# Editing a minibinder against the Sulfuricurvum Fic protein

The starting design was an 84-residue helical minibinder modelled against cell filamentation protein Fic from Sulfuricurvum sp.

Starting design: MKKRKPLSKKEFLKLFKGIIEMDIDTVKAVGKKIKKKFPDFDPEDLVKFVESLKYNENSEKFKKVIKRMLDDLFDILSDFDEEQ

Target, possibly one domain of the protein: MKYYSDKPKELFAQKISYYMCELIALHPFLELNGRITRLFFDMIATFNGYEYIDYQNTLKTNDDENEFIKASIDCMTGKENKMFKIILDGLKETK

Backbone model:
Amino acid sequence: MKYYSDKPKELFAQKISYYMCELIALHPFLELNGRITRLFFDMIATFNGYEYIDYQNTLKTNDDENEFIKASIDCMTGKENKMFKIILDGLKETK
Amino acid sequence: MKKRKPLSKKEFLKLFKGIIEMDIDTVKAVGKKIKKKFPDFDPEDLVKFVESLKYNENSEKFKKVIKRMLDDLFDILSDFDEEQ
Repeated sequence: MKYYSDKPKELFAQKISYYMCELIALHPFLELNGRITRLFFDMIATFNGYEYIDYQNTLKTNDDENEFIKASIDCMTGKENKMFKIILDGLKETK
Repeated sequence: MKKRKPLSKKEFLKLFKGIIEMDIDTVKAVGKKIKKKFPDFDPEDLVKFVESLKYNENSEKFKKVIKRMLDDLFDILSDFDEEQ
């Protein structure tokens, strides 16, 4: 058995990360802050049966590390793996 | 915020249609609804964003991404198919 049975969640996370990366890649040219961007995708998640995306550890206010910023930088070069992991780890189905 | 939806699905779509059409009055009105649920949210941030979009050479790329996103995630004009 080579696959894991949560394909709908994984597919949704892939779509969220893709569109989030697309918008972030445009970020240097737009006045759209990261908090507003994340709010938009949180609402999209709730419309699709998920809770707000839990970014907890990736949005540290610590000046030394911010995993969301690192993922965002990768988005600008077409590397969405870090963002996908953040989104996938942050999705939980609403019950 | 604490698992509260600041907007309904219809209001969310209205916001993004307002952004694409650069309808400042609509964007500001929806932003005020968000502020009711998220008091730290400033509706003027949305207005500033839309105003910056007017003179930005990447505005068409942004509109295309938003349209694809809405179509893909909200089934507005997506490939509404019978996939299993």

Binder helix 4 lay along target K15, Y19, E22, L23 and L26, combining nonpolar packing with salt bridges. Helix 1 covered a hydrophobic patch formed by target F40, M43, I44 and F47. Helix 3 also reached target F40, and the binder's loops met target Y52.

All structures and binding effects described here were predicted, not measured in experiments. Each mutant was built on the baseline, the best design up to that point, and its edits were kept only if it scored above that design.

## 1. Mutant F38N/L46E

Binder F38 rested against target L39 and Y52, and binder L46 against target F40. The mutant scored below the baseline. N38 held no stable contact, and E46 only grazed target I36 and L39. Either polar replacement could have cost useful hydrophobic packing.

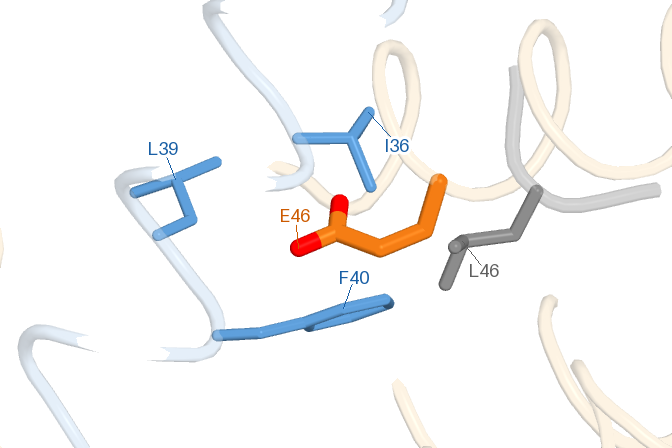
L46E near target I36, L39 and F40, with the old side chain in gray, the new one in orange and target residues in blue. In every panel, a dashed line is a polar contact in that particular model; a bond that most other predictions lack is treated as absent in the text.

## 2. Mutant L15M/L46E

Binder L15 and L46 both touched target F40. By the model, this mutant was far less likely to bind. M15 lost its hold on the target, and E46 barely reached target I36 and F40. A carboxylate probably suited this nonpolar surface poorly, although L46E was never tested alone.

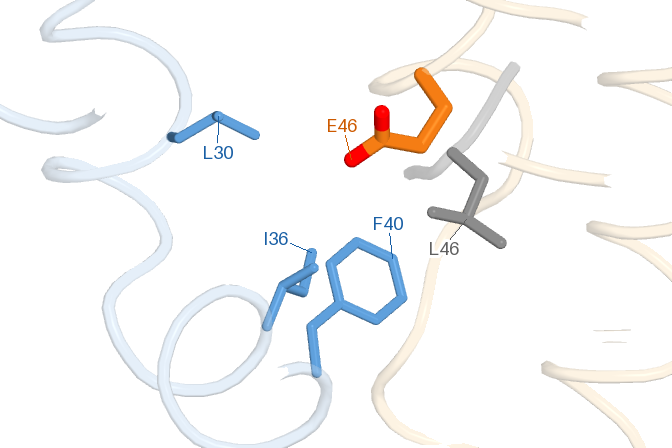
L46E beside target L30, I36 and F40.

## 3. Mutant K61R/F74A

Binder K61 lay against target L26, and binder F74 against target F47. The mutant scored about level with the baseline and was not kept. R61 preserved its contact while A74 made none, suggesting that the ring at position 74 was dispensable.

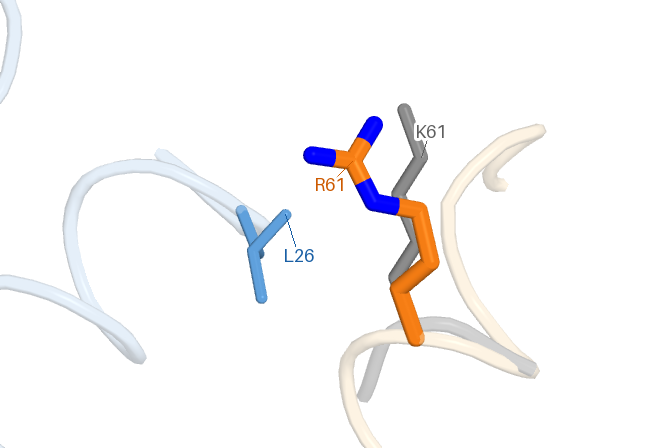
K61R beside target L26.

## 4. Mutant P6A/L15Q

Binder P6, in the N-terminal loop, touched target M43, while binder L15 touched target F40. Together the edits scored below the baseline. The binder shifted, A6 lost contact, and Q15 only brushed target F47. Poorer coverage of the hydrophobic patch was a plausible cause.

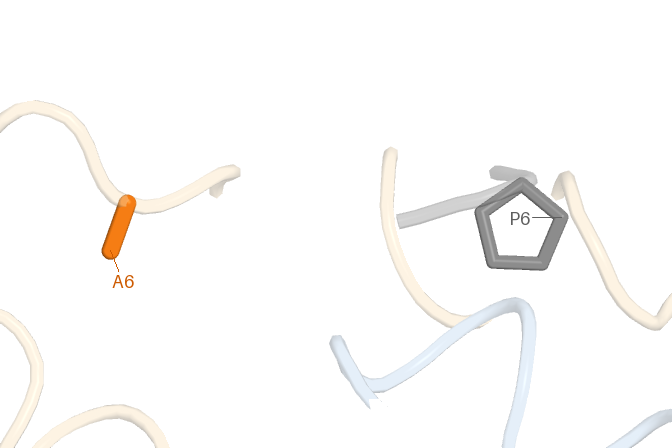
P6A, with the old binder superimposed on the new pose and no target residue near enough to draw.

## 5. Mutant F38H/D75G

Both edits fell in binder loops, where F38 contacted target L39 and Y52 and binder D75 had no consistent partner. The mutant scored above the baseline and replaced it. H38 stayed against target Y52 and added a hydrogen bond to it, while G75 remained off the target. Histidine's polar ring may have offered what asparagine could not, but added flexibility from glycine could also have contributed.

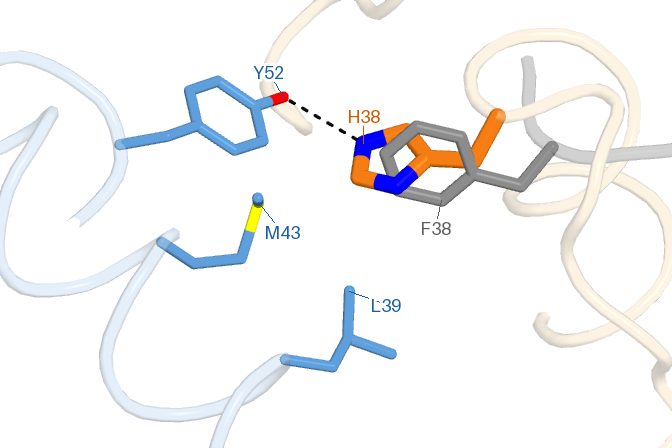
F38H with target L39, M43 and Y52.

## 6. Mutant F49M/L53P

In the new baseline, binder F49 touched target H27, N33, I36 and F40, and binder L53 also met target H27. The edits made binding less likely, by the model. The binder moved, leaving M49 on target L32 and binder P53 without a partner. Proline may have distorted helix 3, compounding the loss of the aromatic ring.

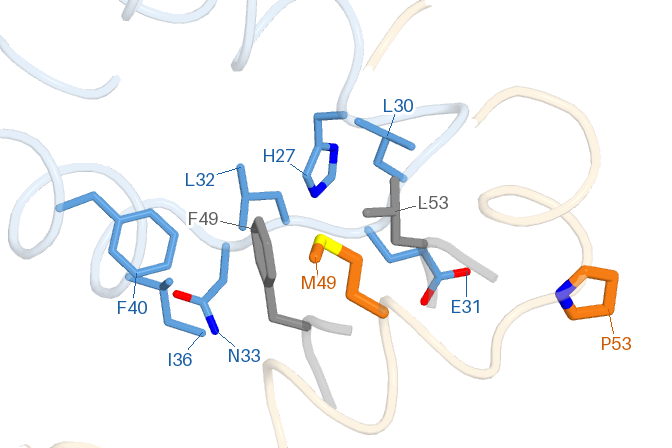
F49M/L53P with target H27, L30, E31, L32, N33, I36 and F40.

## 7. Mutant L7N/K48G

Binder L7 sat on target M43, whereas binder K48 only skimmed target L32. This pair scored below the baseline. Neither new residue held a contact, and binder L15 and I19 left target F40. Asparagine was probably too polar for its site, and glycine may have loosened helix 3.

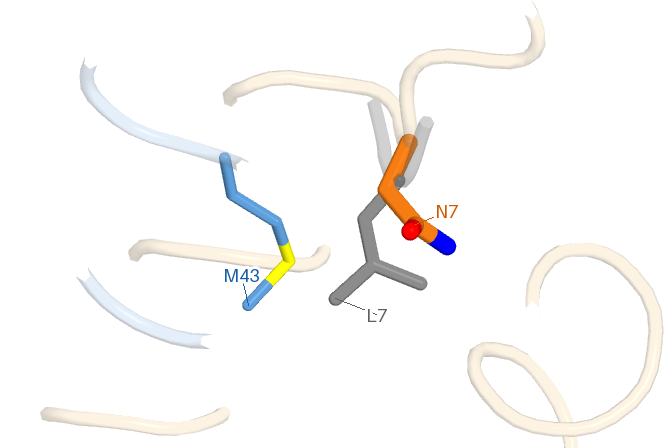
L7N beside target M43.

## 8. Mutant N58Q/F74Y

Binder N58 contacted target L26, and binder F74 lay across target I44 and F47. The model rated the mutant less likely to bind. Q58 additionally reached target F29, but binder Y74 retained only target F47. The added hydroxyl may have fitted the nonpolar patch poorly, though the longer glutamine could also have disturbed its loop.

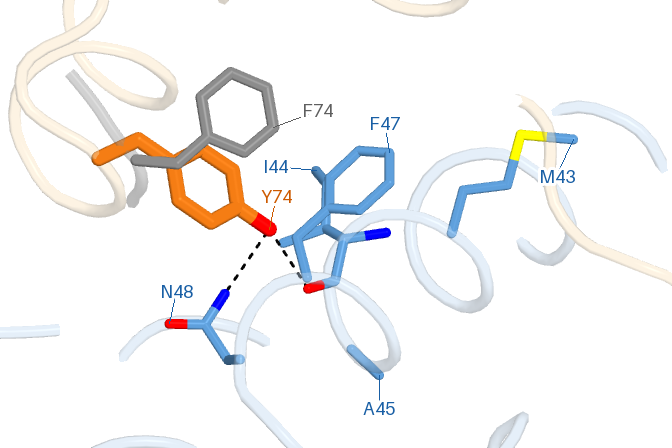
F74Y with target M43, I44, A45, F47 and N48.

## 9. Mutant L53R/V65N

Binder L53 met target H27, and binder V65, in helix 4, rested on target L23. The result scored far below the baseline. R53 still touched and hydrogen-bonded to target H27, while binder N65 moved to target L26. Replacing valine with a polar amide beside target leucines seemed the likelier problem.

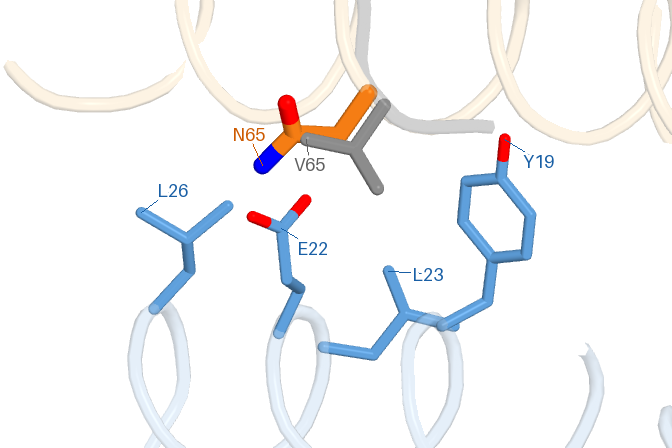
V65N with target Y19, E22, L23 and L26.

## 10. Mutant L7M/F62V

Binder L7 touched target M43, and binder F62 spanned target L23, L26 and H27. Binding became less likely, by the model. M7 preserved its contact, but V62 reached only target L26. Valine was probably too small to fill the space left by the ring.

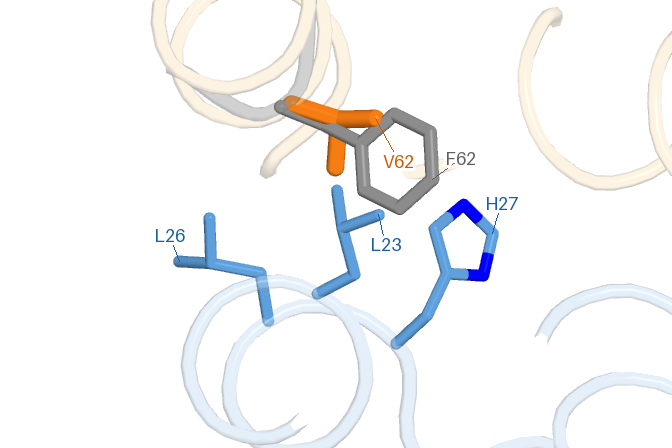
F62V with target L23, L26 and H27.

## 11. Mutant K61F/L70I

Binder K61 leaned on target L26, while binder L70 had no lasting target contact. The mutant scored below the baseline. F61 kept the same partner and I70 gained none, so contacts at the edited positions did not explain the result.

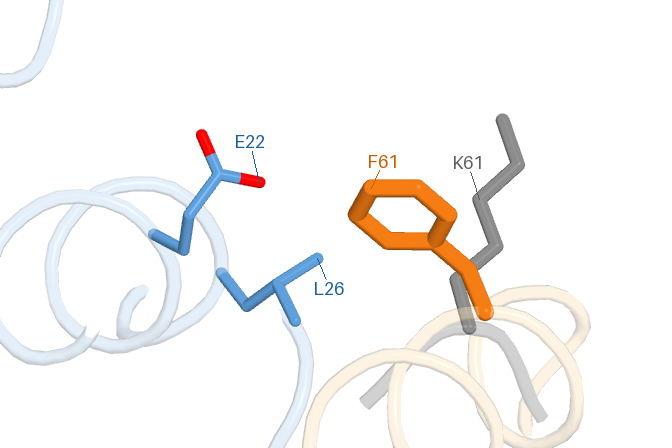
K61F beside target E22 and L26.

## 12. Mutant R4Y/L53D

Binder R4 lay against target Y52, and binder L53 against target H27. By the model, the mutant was about as likely to bind as the baseline, which stayed in place. Y4 made a backbone hydrogen bond with target Y52, and binder D53 touched and hydrogen-bonded to target H27. Position 53 apparently tolerated a charge beside this polar partner.

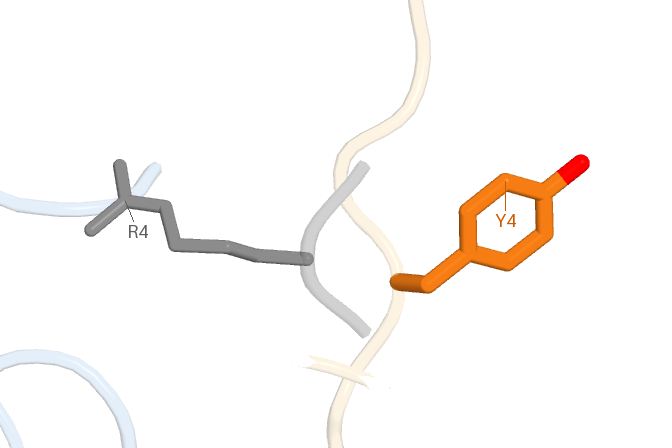
R4Y, with the old binder overlaid on the new pose and no target residue within drawing range.

## 13. Mutant K9S/L73K

Binder K9 contacted target F47, and binder L73 nestled among target K15, Y19 and I44. These edits scored below the baseline. S9 scarcely reached its partner and K73 disengaged, with binder F74 meeting target K15 and Y19 instead. Lysine was probably a poor match for a largely nonpolar site bordered by another positive charge.

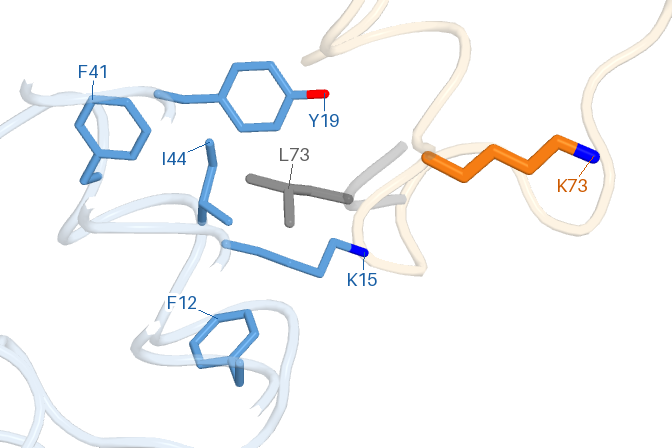
L73K with target F12, K15, Y19, F41 and I44.

## 14. Mutant K61R/F74V

Binder K61 touched target L26, and binder F74 covered target I44 and F47. The mutant scored above the baseline, and both edits were carried forward. R61 stayed on target L26 and binder V74 on target F47, while binder F41 and D45 gained contact with target I36. Valine may have preserved packing that alanine lost in mutant 3, but the baselines differed, so neither edit could be credited alone.

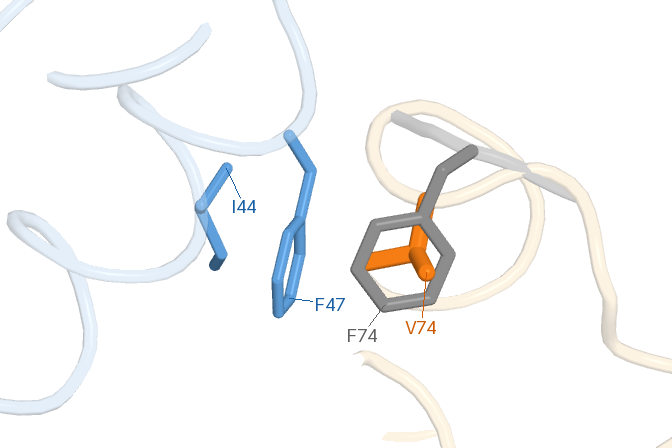
F74V beside target I44 and F47.

## 15. Mutant F16Y/D45W

Binder F16 sat against target F40, and binder D45 against target I36. This combination was less likely to bind, by the model. Y16 lost its contact, W45 settled on target L32 and R35, and binder F49 left target L30 and F40. Reduced packing around target F40 may have outweighed the tryptophan's new contacts.

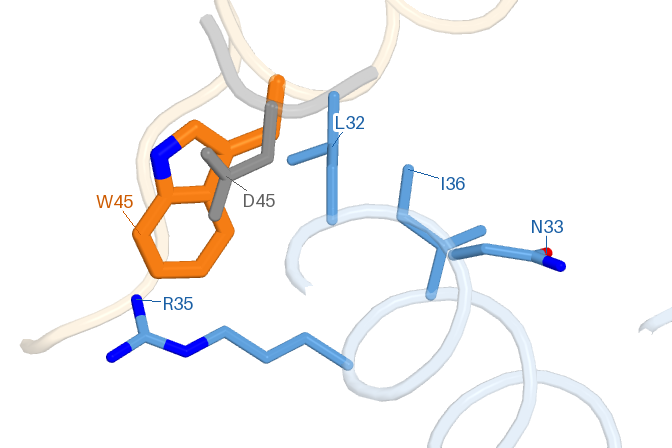
D45W with target L32, N33, R35 and I36.

## 16. Mutant F49V/L73Y

Binder F49 contacted target H27, F29, L30 and F40, while binder L73 sat among target F12, K15, Y19 and I44. The mutant scored far below the baseline. V49 reached only target L32. Binder Y73 kept the packing partners but lost a backbone hydrogen bond to target N48. Removing the ring at position 49 was the likelier cause, consistent with mutant 6.

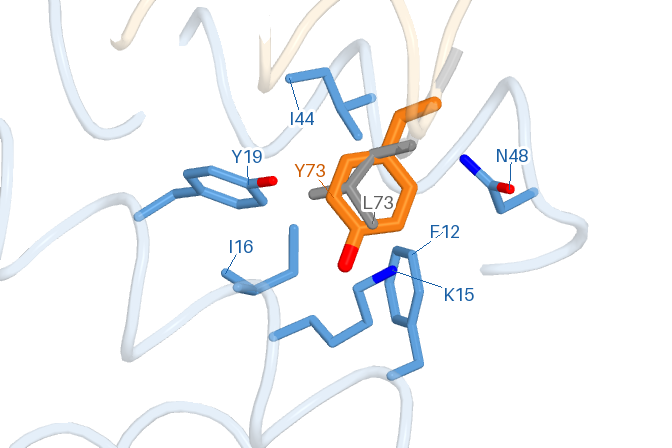
L73Y with target F12, K15, I16, Y19, I44 and N48.

## 17. Mutant K5E/L46F

Binder K5 made a backbone hydrogen bond with target Y52, and binder L46 touched target I36 and F40. The pair scored below the baseline. E5 lost the bond, whereas F46 kept both partners. The charge reversal may have displaced the loop, although crowding by the larger ring could not be excluded.

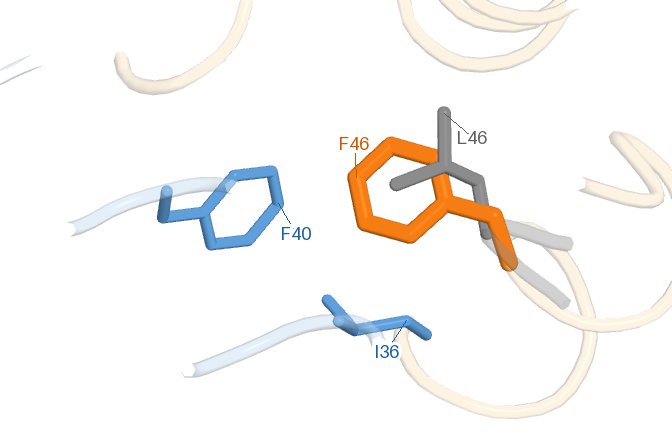
L46F beside target I36 and F40.

## Final design and target preferences

The best design was mutant 14, which carried F38H/K61R/F74V/D75G relative to the start. It scored far above the starting design, and its interface was predicted with confidence.

Final design: MKKRKPLSKKEFLKLFKGIIEMDIDTVKAVGKKIKKKHPDFDPEDLVKFVESLKYNENSERFKKVIKRMLDDLVGILSDFDEEQ

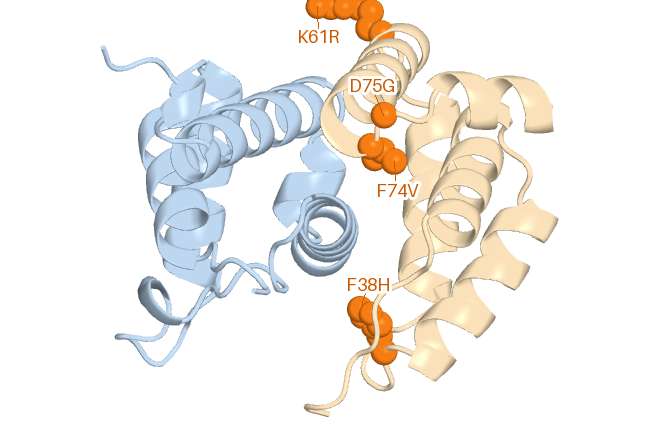
The final complex, with the target in pale blue, the binder in pale orange and side chains that differ from the start as orange spheres.

The predictions favored broad hydrophobic coverage of the target's helices. Binder L7, F12, F16 and L46 covered the patch around target F40 and M43. Binder F62 and V65 met target L23, and binder M69 and L73 bridged target Y19 and I44. Phenylalanine appeared preferable at binder positions 49 and 62, where one ring reached several partners, and aliphatic side chains at 46, 65 and 73.

At the edges, the favored design placed a hydrogen-bonding histidine at position 38 against target Y52, arginine at 61 against target L26, and a compact valine at 74 against target F47. It also retained the salt bridge from binder D72 to target K15. Binder positions 4 and 53 tolerated some change.

Because edits came in pairs, these preferences remained inferences. Overall, the predictions favored keeping charged or polar groups out of the hydrophobic contacts, leaving the rings at 49 and 62 at full size, and avoiding proline or glycine within helix 3.